# Shaping a helical minibinder for a DUF4406 protein

A tryptophan, its broad ring able both to pack and to donate a hydrogen bond, is the landmark of this binding site. It belongs to a helix of the target, a DUF4406 domain-containing protein from Flavobacteriaceae.

Target sequence: MKQKIYIAGKVTGLPPEEVAAKFATTCARVAMEGLEPISPIEVVNNPEAEWNSAMKQCLNALMKCDAVLAMPCYEQSRGAKVELWLSFNLSIPVFFELEELKQWNNSRQPTQ

Starting minibinder, 88 residues: SELARKYERFYKNLAANASEVLEEIAELNANGEKDFSDDDLEAYEEYKAESEEVVADGAEVDFEDSEEAFAIMDRAFALIMDIFDLYD

Predicted structure:
């Protein structure tokens, strides 16, 4: 089974097309590593969603993930901060760089 | 340790962001661009004082000690969430 990687980053307060492009690029890079990217944009699938409702959906998805990749824009995101705080408290691995995630993925795989 | 560095990185972001948003609140109030009640301004002063204490206390934290690391991360997290509610 592929490991599920939650992609944390800023969604609200940015142009929708810019947000979509950032998440799509990061998701593609994660997928290239044989990992399953979980995007909050796909999880909520409603740009008009109320913040509390969207957060509940995202946190539910996060609970099913094996790790988190935080995009640099997370630093300006209230929702991403909640997700990272929860992840640290639940010992869900948090990565701030794609390279960290790649190394973690390699180290957890059986040596062939 | 790698985990300690991640705790410290997250704490630093929370603390820096708290200071940054407090400055924005002060500017909005001074410019009259947003109406803040007397209760809001009282809360602002409390959060500003706590922000300074979080920075000072965080400088003394051993992030390799998870109990200390979580304590300061939780303080910084609670602070920035309160500040966001005030900014809202």
């Amino acid at each position: 089974m592929k490991q599920k990687i939650y992609i944390a980053g800023k969604v609200t307060g940015l142009p929708p097309e810019e947000v979509a492009a950032k998440f799509a690029t990061t998701c593609a890079r994660v997928a290239m590593e044989g990992l399953e990217p979980i995007s909050p944009i796909e999880v909520v699938n409603n740009p008009e969603a109320e913040w509390n409702s969207a957060m509940k959906q995202c946190l539910n998805a996060l609970m099913k993930c094996d790790a988190v990749l935080a995009m640099p824009c997370y630093e300006q995101s209230r929702g991403a901060k909640v997700e990272l705080w929860l992840s640290f408290n639940l010992s869900i691995p948090v990565f701030f760089e794609l390279e960290e995630l790649k190394q973690w993925n390699n180290s957890r795989q059986p040596t062939q | 340790s790698e985990l300690a560095r991640k705790y410290e990185r997250f704490y630093k972001n929370l603390a820096a962001n708290a200071s940054e948003v407090l400055e924005e609140i002060a500017e909005l109030n001074a410019n009259g661009e947003k109406d803040f009640s007397d209760d809001d301004l009282e809360a602002y002063e409390e959060y500003k004082a706590e922000s300074e204490e979080v920075v000072a206390d965080g400088a003394e934290v051993d992030f390799e000690d998870s109990e200390e690391a979580f304590a300061i991360m939780d303080r910084a997290f609670a602070l920035i969430m309160d500040i966001f509610d005030l900014y809202d």

The binder meets the target with its first and third helices. They cover the tryptophan, target W85, and its aromatic neighbours Y74, F88 and F96, and reach the target's charged R78, K81 and E97. Plausible as they are, all structures and binding effects here are computed, not measured.

Each candidate makes one substitution in the binder and is compared with the reference, the best design so far, beginning with the starting sequence. Residues belong to the binder unless identified as the target's.

Candidate 1. Problem: F10, on helix 1, nestles among target Y74, K81, L84, W85 and F88. What does F10I do? Solution: The candidate is predicted to bind much more weakly, and no reliable bound arrangement emerges. Isoleucine is hydrophobic, but its short, branched shape probably cannot fill the space of a flat ring.

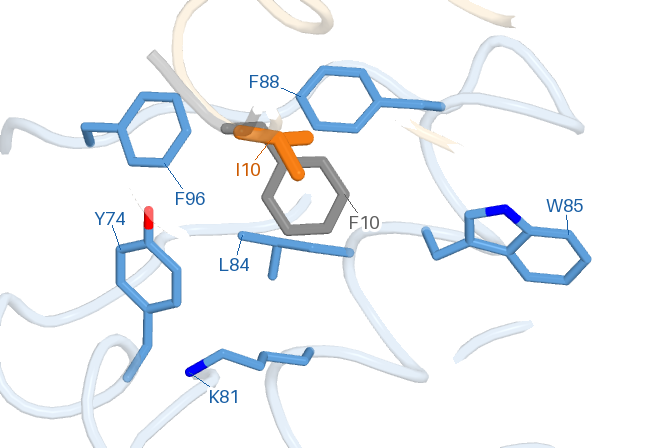
F10I overlaid on the reference pose, with the old side chain gray, the new one orange, and target Y74, K81, L84, W85, F88 and F96 blue. Each close-up shows one of several predicted models, with close polar atoms joined by dashes; the text counts only contacts that most of the models share.

Candidate 2. Problem: On helix 3, M81 lies against target R78, K81 and V82. How does M81S fare? Solution: The predicted effect is strongly negative, leaving the binder's placement uncertain. Small, polar serine is unlikely to cover the valine and the carbon-rich stems of the arginine and lysine as methionine does.

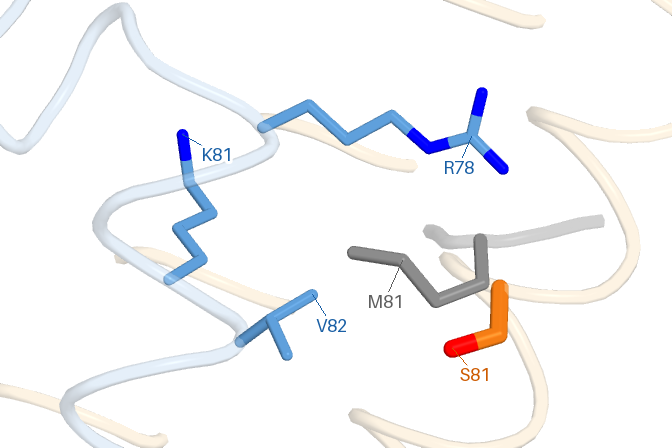
M81S beside target R78, K81 and V82.

Candidate 3. Problem: F84, near the end of helix 3, rests on target R78. What follows when F84Y adds a hydroxyl? Solution: This candidate is predicted to bind more tightly and becomes the reference. Tyrosine keeps the packing and adds a hydrogen bond to target K81, while binder D88 gains a salt bridge with target R78. These polar links plausibly secure the end of the helix.

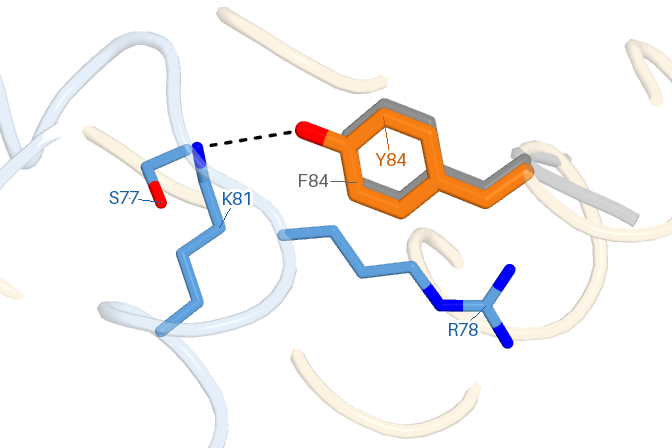
F84Y with target S77, R78 and K81.

Candidate 4. Problem: F10A trims the ring lying between target Y74, W85 and F88 to a methyl group. How does the interface respond? Solution: Binding is predicted to be far weaker, with no convincing model of the complex. Alanine suits a helix, but would presumably leave a hollow amid the target's aromatic residues.

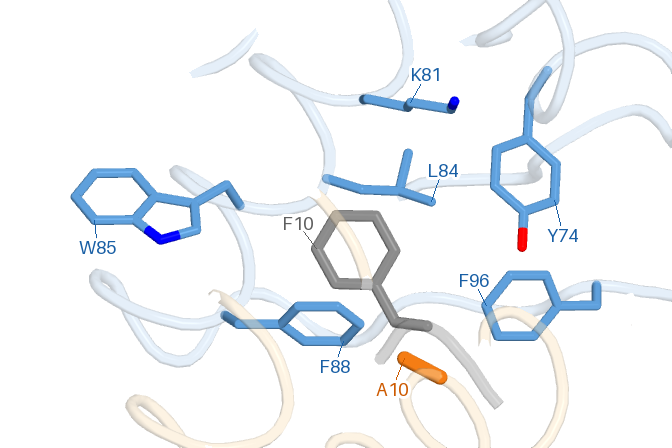
F10A among target Y74, K81, L84, W85, F88 and F96.

Candidate 5. Problem: D88, in the binder's short tail, now pairs with target R78. What comes of D88H? Solution: The predicted effect is negative. Histidine finds no lasting partner on the target, and binder M73 loses the contact it makes with target F88 in the reference. A mostly neutral side chain is probably a poor replacement for an acid beside arginine.

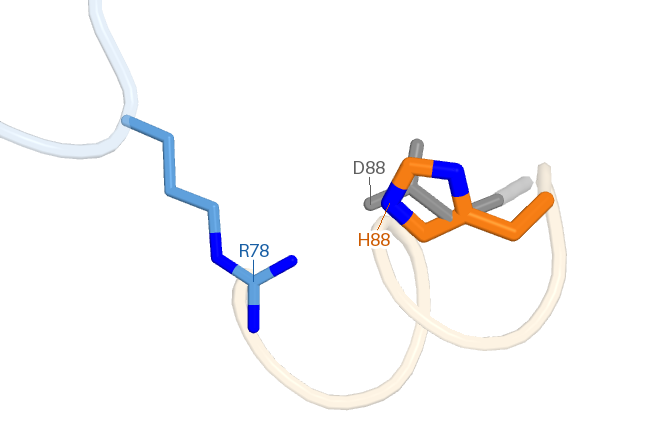
D88H and target R78.

Candidate 6. Problem: M73, on helix 3, leans on target F88. Does M73Q, an amide of similar length, change matters? Solution: The candidate is predicted to bind much more weakly and cannot be placed with confidence. With size nearly unchanged, polarity is the likely cause, since burying an amide against a phenyl ring costs it hydrogen bonds to water.

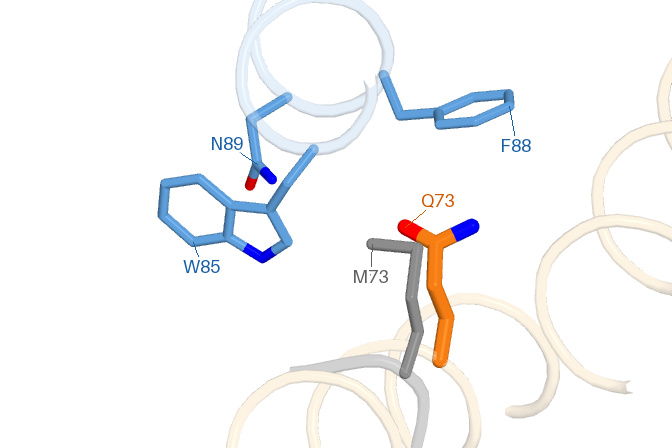
M73Q near target W85, F88 and N89.

Candidate 7. Problem: F10D puts an acid where the ring touches target K81 and the hydrophobic residues around it. What is the result? Solution: The predicted effect is strongly negative, and the binding geometry is unresolved. Any attraction to the lysine seems too small to pay for losing the ring and burying a charge.

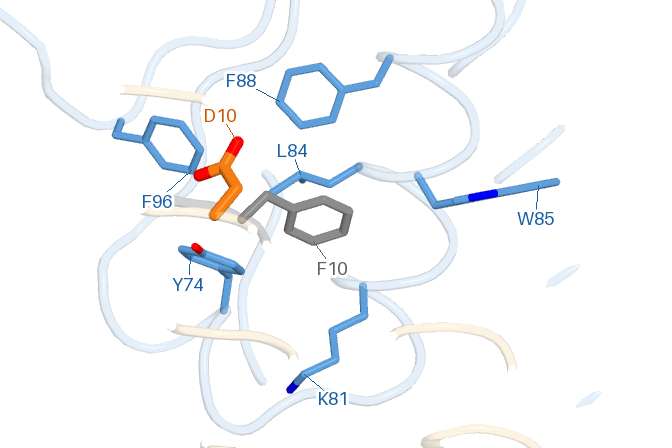
F10D overlaid on the reference pose, with target Y74, K81, L84, W85, F88 and F96.

Candidate 8. Problem: L14, a helical turn beyond F10, contacts target K81. What happens with the larger side chain of L14F? Solution: Much weaker binding is predicted, without a dependable docked structure. The space beside the lysine may accommodate leucine but not a wider, rigid ring.

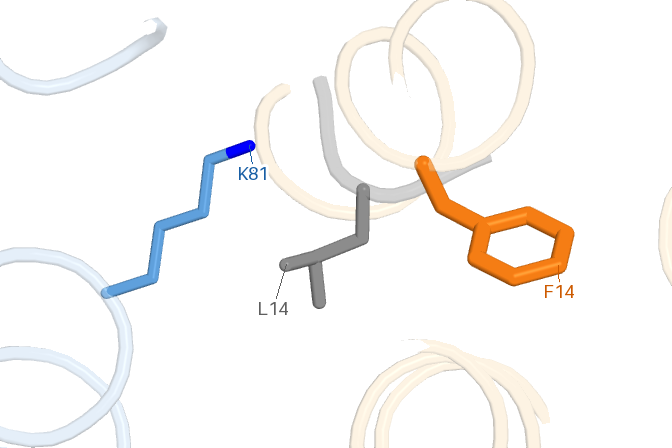
L14F beside target K81.

Candidate 9. Problem: L14R swaps that same leucine against target K81 for a long, flexible, charged residue. How does it compare? Solution: It too is predicted to bind much more weakly, and its position on the target is unclear. Arginine probably repels the lysine and, like phenylalanine, fails to reproduce leucine's compact fit.

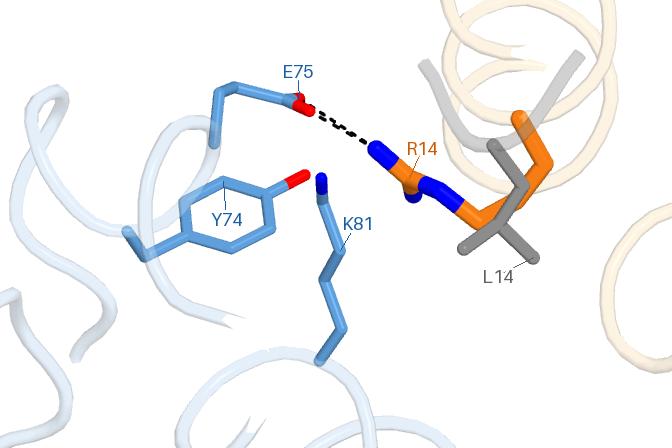
L14R with target Y74, E75 and K81.

Candidate 10. Problem: M73 touches the ring of target F88, and arginine can stack on such rings. What does M73R bring? Solution: The predicted effect is strongly negative, with no trustworthy complex to inspect. Taken with M73Q, this suggests that the position needs a nonpolar side chain, and that length alone is not enough.

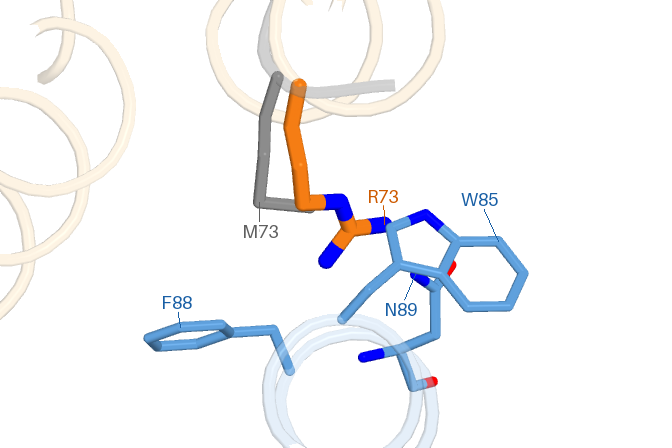
M73R overlaid on the reference pose, with target W85, F88 and N89.

Candidate 11. Problem: F77, on helix 3, spans target K81, V82 and W85. Where does F77L leave the design? Solution: It is predicted to bind more weakly. Of those partners, leucine keeps only target W85, and binder M73 parts from target F88. The smaller side chain apparently lacks the reach to bridge neighbouring turns of the target helix.

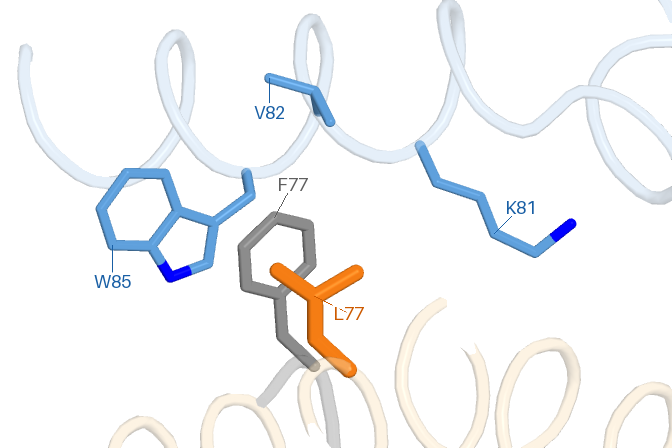
F77L facing target K81, V82 and W85.

Candidate 12. Problem: Y84 lies along target R78 and hydrogen bonds to target K81. What is the effect of Y84I? Solution: The predicted effect is strongly negative. Isoleucine only grazes the arginine and cannot make the hydrogen bond. Elsewhere, F10 loses target K81, M81 loses target V82, and the D88 salt bridge disappears, suggesting that tyrosine helps seat a wider stretch of the interface.

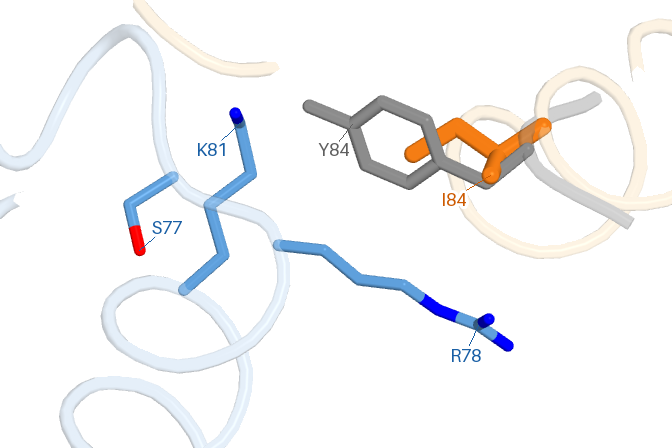
Y84I with target S77, R78 and K81.

Candidate 13. Problem: F10R offers a flat, positive group to the phenylalanine's partners, including target Y74, W85 and F88. How is it received? Solution: The candidate is predicted to bind far more weakly, with no well-defined way of docking. Arginine probably cannot replace the ring's hydrophobic packing, and it would bring a like charge near target K81.

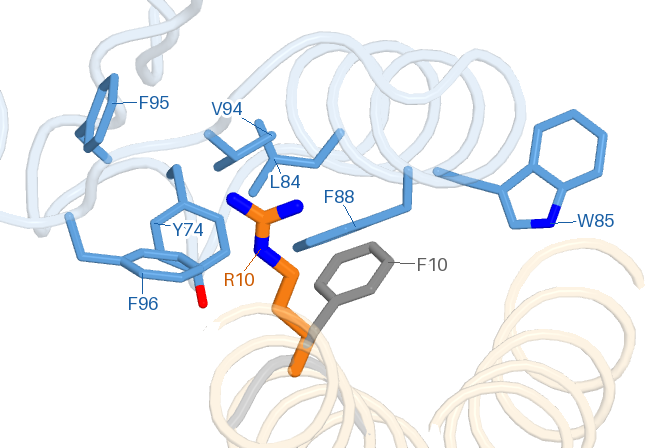
F10R overlaid on the reference pose, with target Y74, L84, W85, F88, V94, F95 and F96.

Candidate 14. Problem: N13, on helix 1, touches target Y74 and E75 and hydrogen bonds to the latter's backbone. What does N13V do? Solution: The predicted effect is positive, so N13V joins F84Y in the reference. Valine packs against the same residues without the hydrogen bond. A nonpolar surface beside the target's tyrosine may be worth more than a bond that water could also supply.

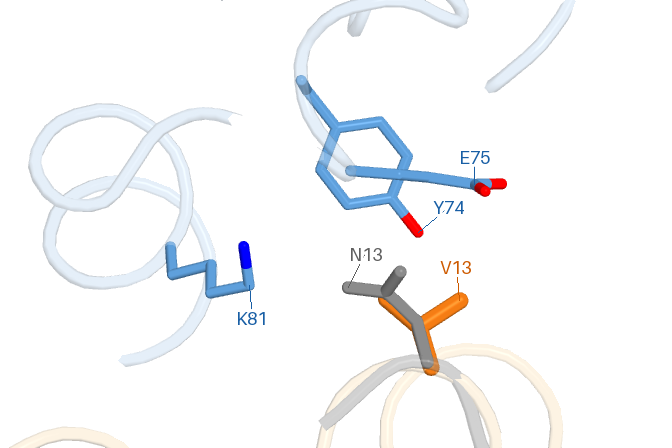
N13V beside target Y74, E75 and K81.

Candidate 15. Problem: F77W enlarges the ring that covers target K81, V82 and W85. How does the design respond? Solution: It is predicted to bind much more weakly. Tryptophan retains those partners, but L14 separates from target K81, and M81 from target R78 and V82. The extra bulk probably props its neighbours away from the surface.

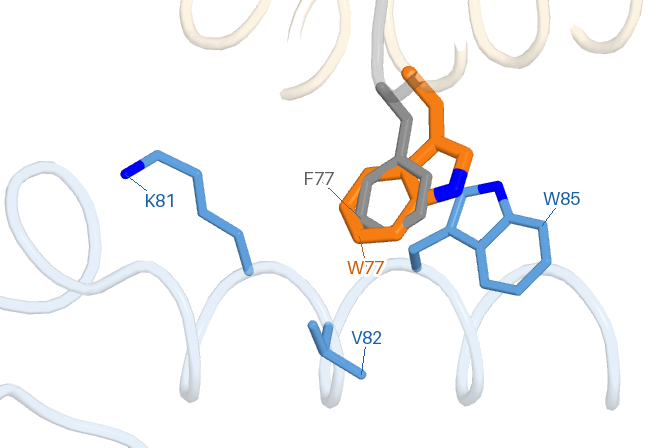
F77W facing target K81, V82 and W85.

Candidate 16. Problem: In the current reference, M81 sits against target R78 and V82. What follows from M81Q? Solution: The predicted effect is strongly negative, and the model settles on no credible complex. Glutamine has much of the length that serine lacked, so the two results together point to a need for hydrophobic character.

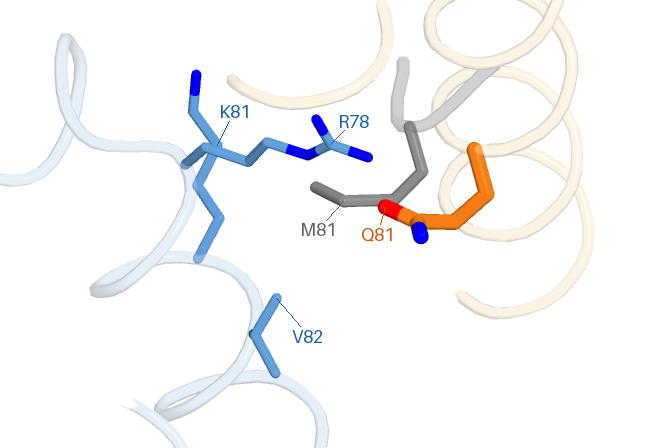
M81Q beside target R78, K81 and V82.

Candidate 17. Problem: Y84 engages target R78 and K81, both positively charged. What happens when Y84E offers them an acid? Solution: The candidate is predicted to bind more weakly. Glutamate forms salt bridges with both, but packing is lost between N17 and target K81 and between M81 and target V82. Charge pairing seems to compensate only partly for the missing ring.

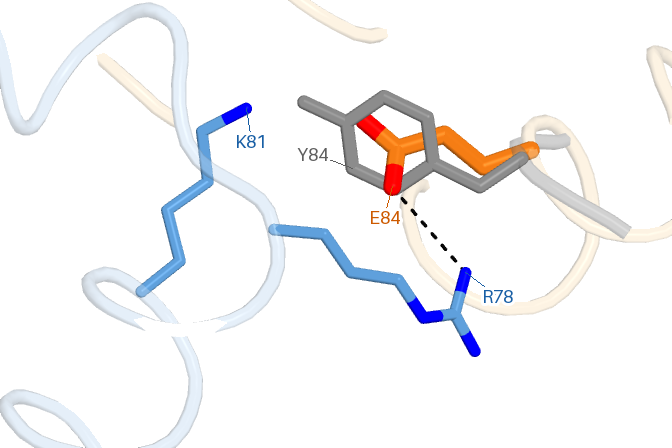
Y84E with target R78 and K81.

Candidate 18. Problem: Y84F keeps the ring that rests on target R78 and removes the hydroxyl bonded to target K81. How does the original residue fare alongside V13? Solution: Far weaker binding is predicted, and the bound arrangement becomes uncertain. The direction agrees with candidate 3 and supports a role for the hydroxyl. The contacts do not explain the size of the drop, since the starting design docked with F84.

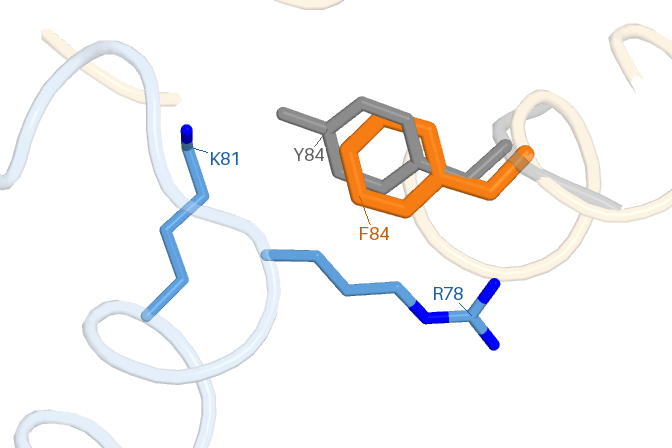
Y84F overlaid on the reference pose, with target R78 and K81.

Candidate 19. Problem: Y7, on helix 1, meets target F88. What comes of exchanging its ring for a branched side chain in Y7I? Solution: The candidate is predicted to bind more tightly and becomes the reference. Isoleucine maintains the contact, and binder L3 now reaches target F88 too. The smaller residue may let this end of the helix settle closer around the ring.

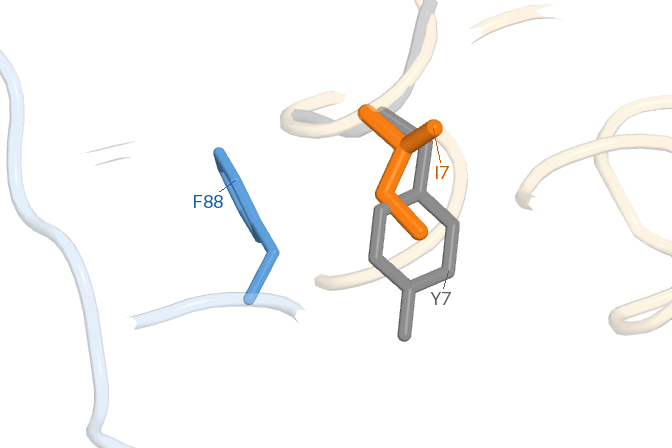
Y7I beside target F88.

The best design overall is candidate 19, which carries Y7I+N13V+F84Y and is predicted to bind much more tightly than the start.

Final sequence: SELARKIERFYKVLAANASEVLEEIAELNANGEKDFSDDDLEAYEEYKAESEEVVADGAEVDFEDSEEAFAIMDRAFALIMDIYDLYD

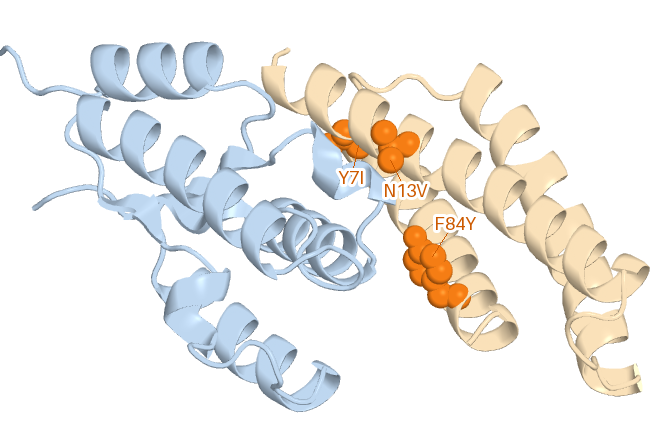
The final complex, with the target pale blue, the binder pale orange, and the side chains from Y7I+N13V+F84Y as orange spheres.

What does this target want from a binder? The predictions favor a closely fitted hydrophobic core. On helix 1, that means phenylalanine at position 10, among target Y74, W85 and F88, and leucine at 14, against target K81. On helix 3, it means methionines at 73 and 81 and phenylalanine at 77, where leucine appears too small and tryptophan too large.

Around that core, the predictions favor compact, branched residues at 7 and 13, facing target F88 and Y74 respectively, and tyrosine at 84, which offers a ring to target R78 and a hydroxyl to target K81. Aspartate is preferred to histidine at 88, although its salt bridge is absent from the final model. That model also has salt bridges from R9 to target E97 and D85 to target R78, and a hydrogen bond from D74 to target W85, though no candidate tests their importance.

The changes to avoid, by these predictions, are polar or charged residues in the core, loss of the ring at 10, 77 or 84, and extra bulk at 14 or 77. Even beside the target's charged residues, new salt bridges are not expected to help if they cost the surrounding packing.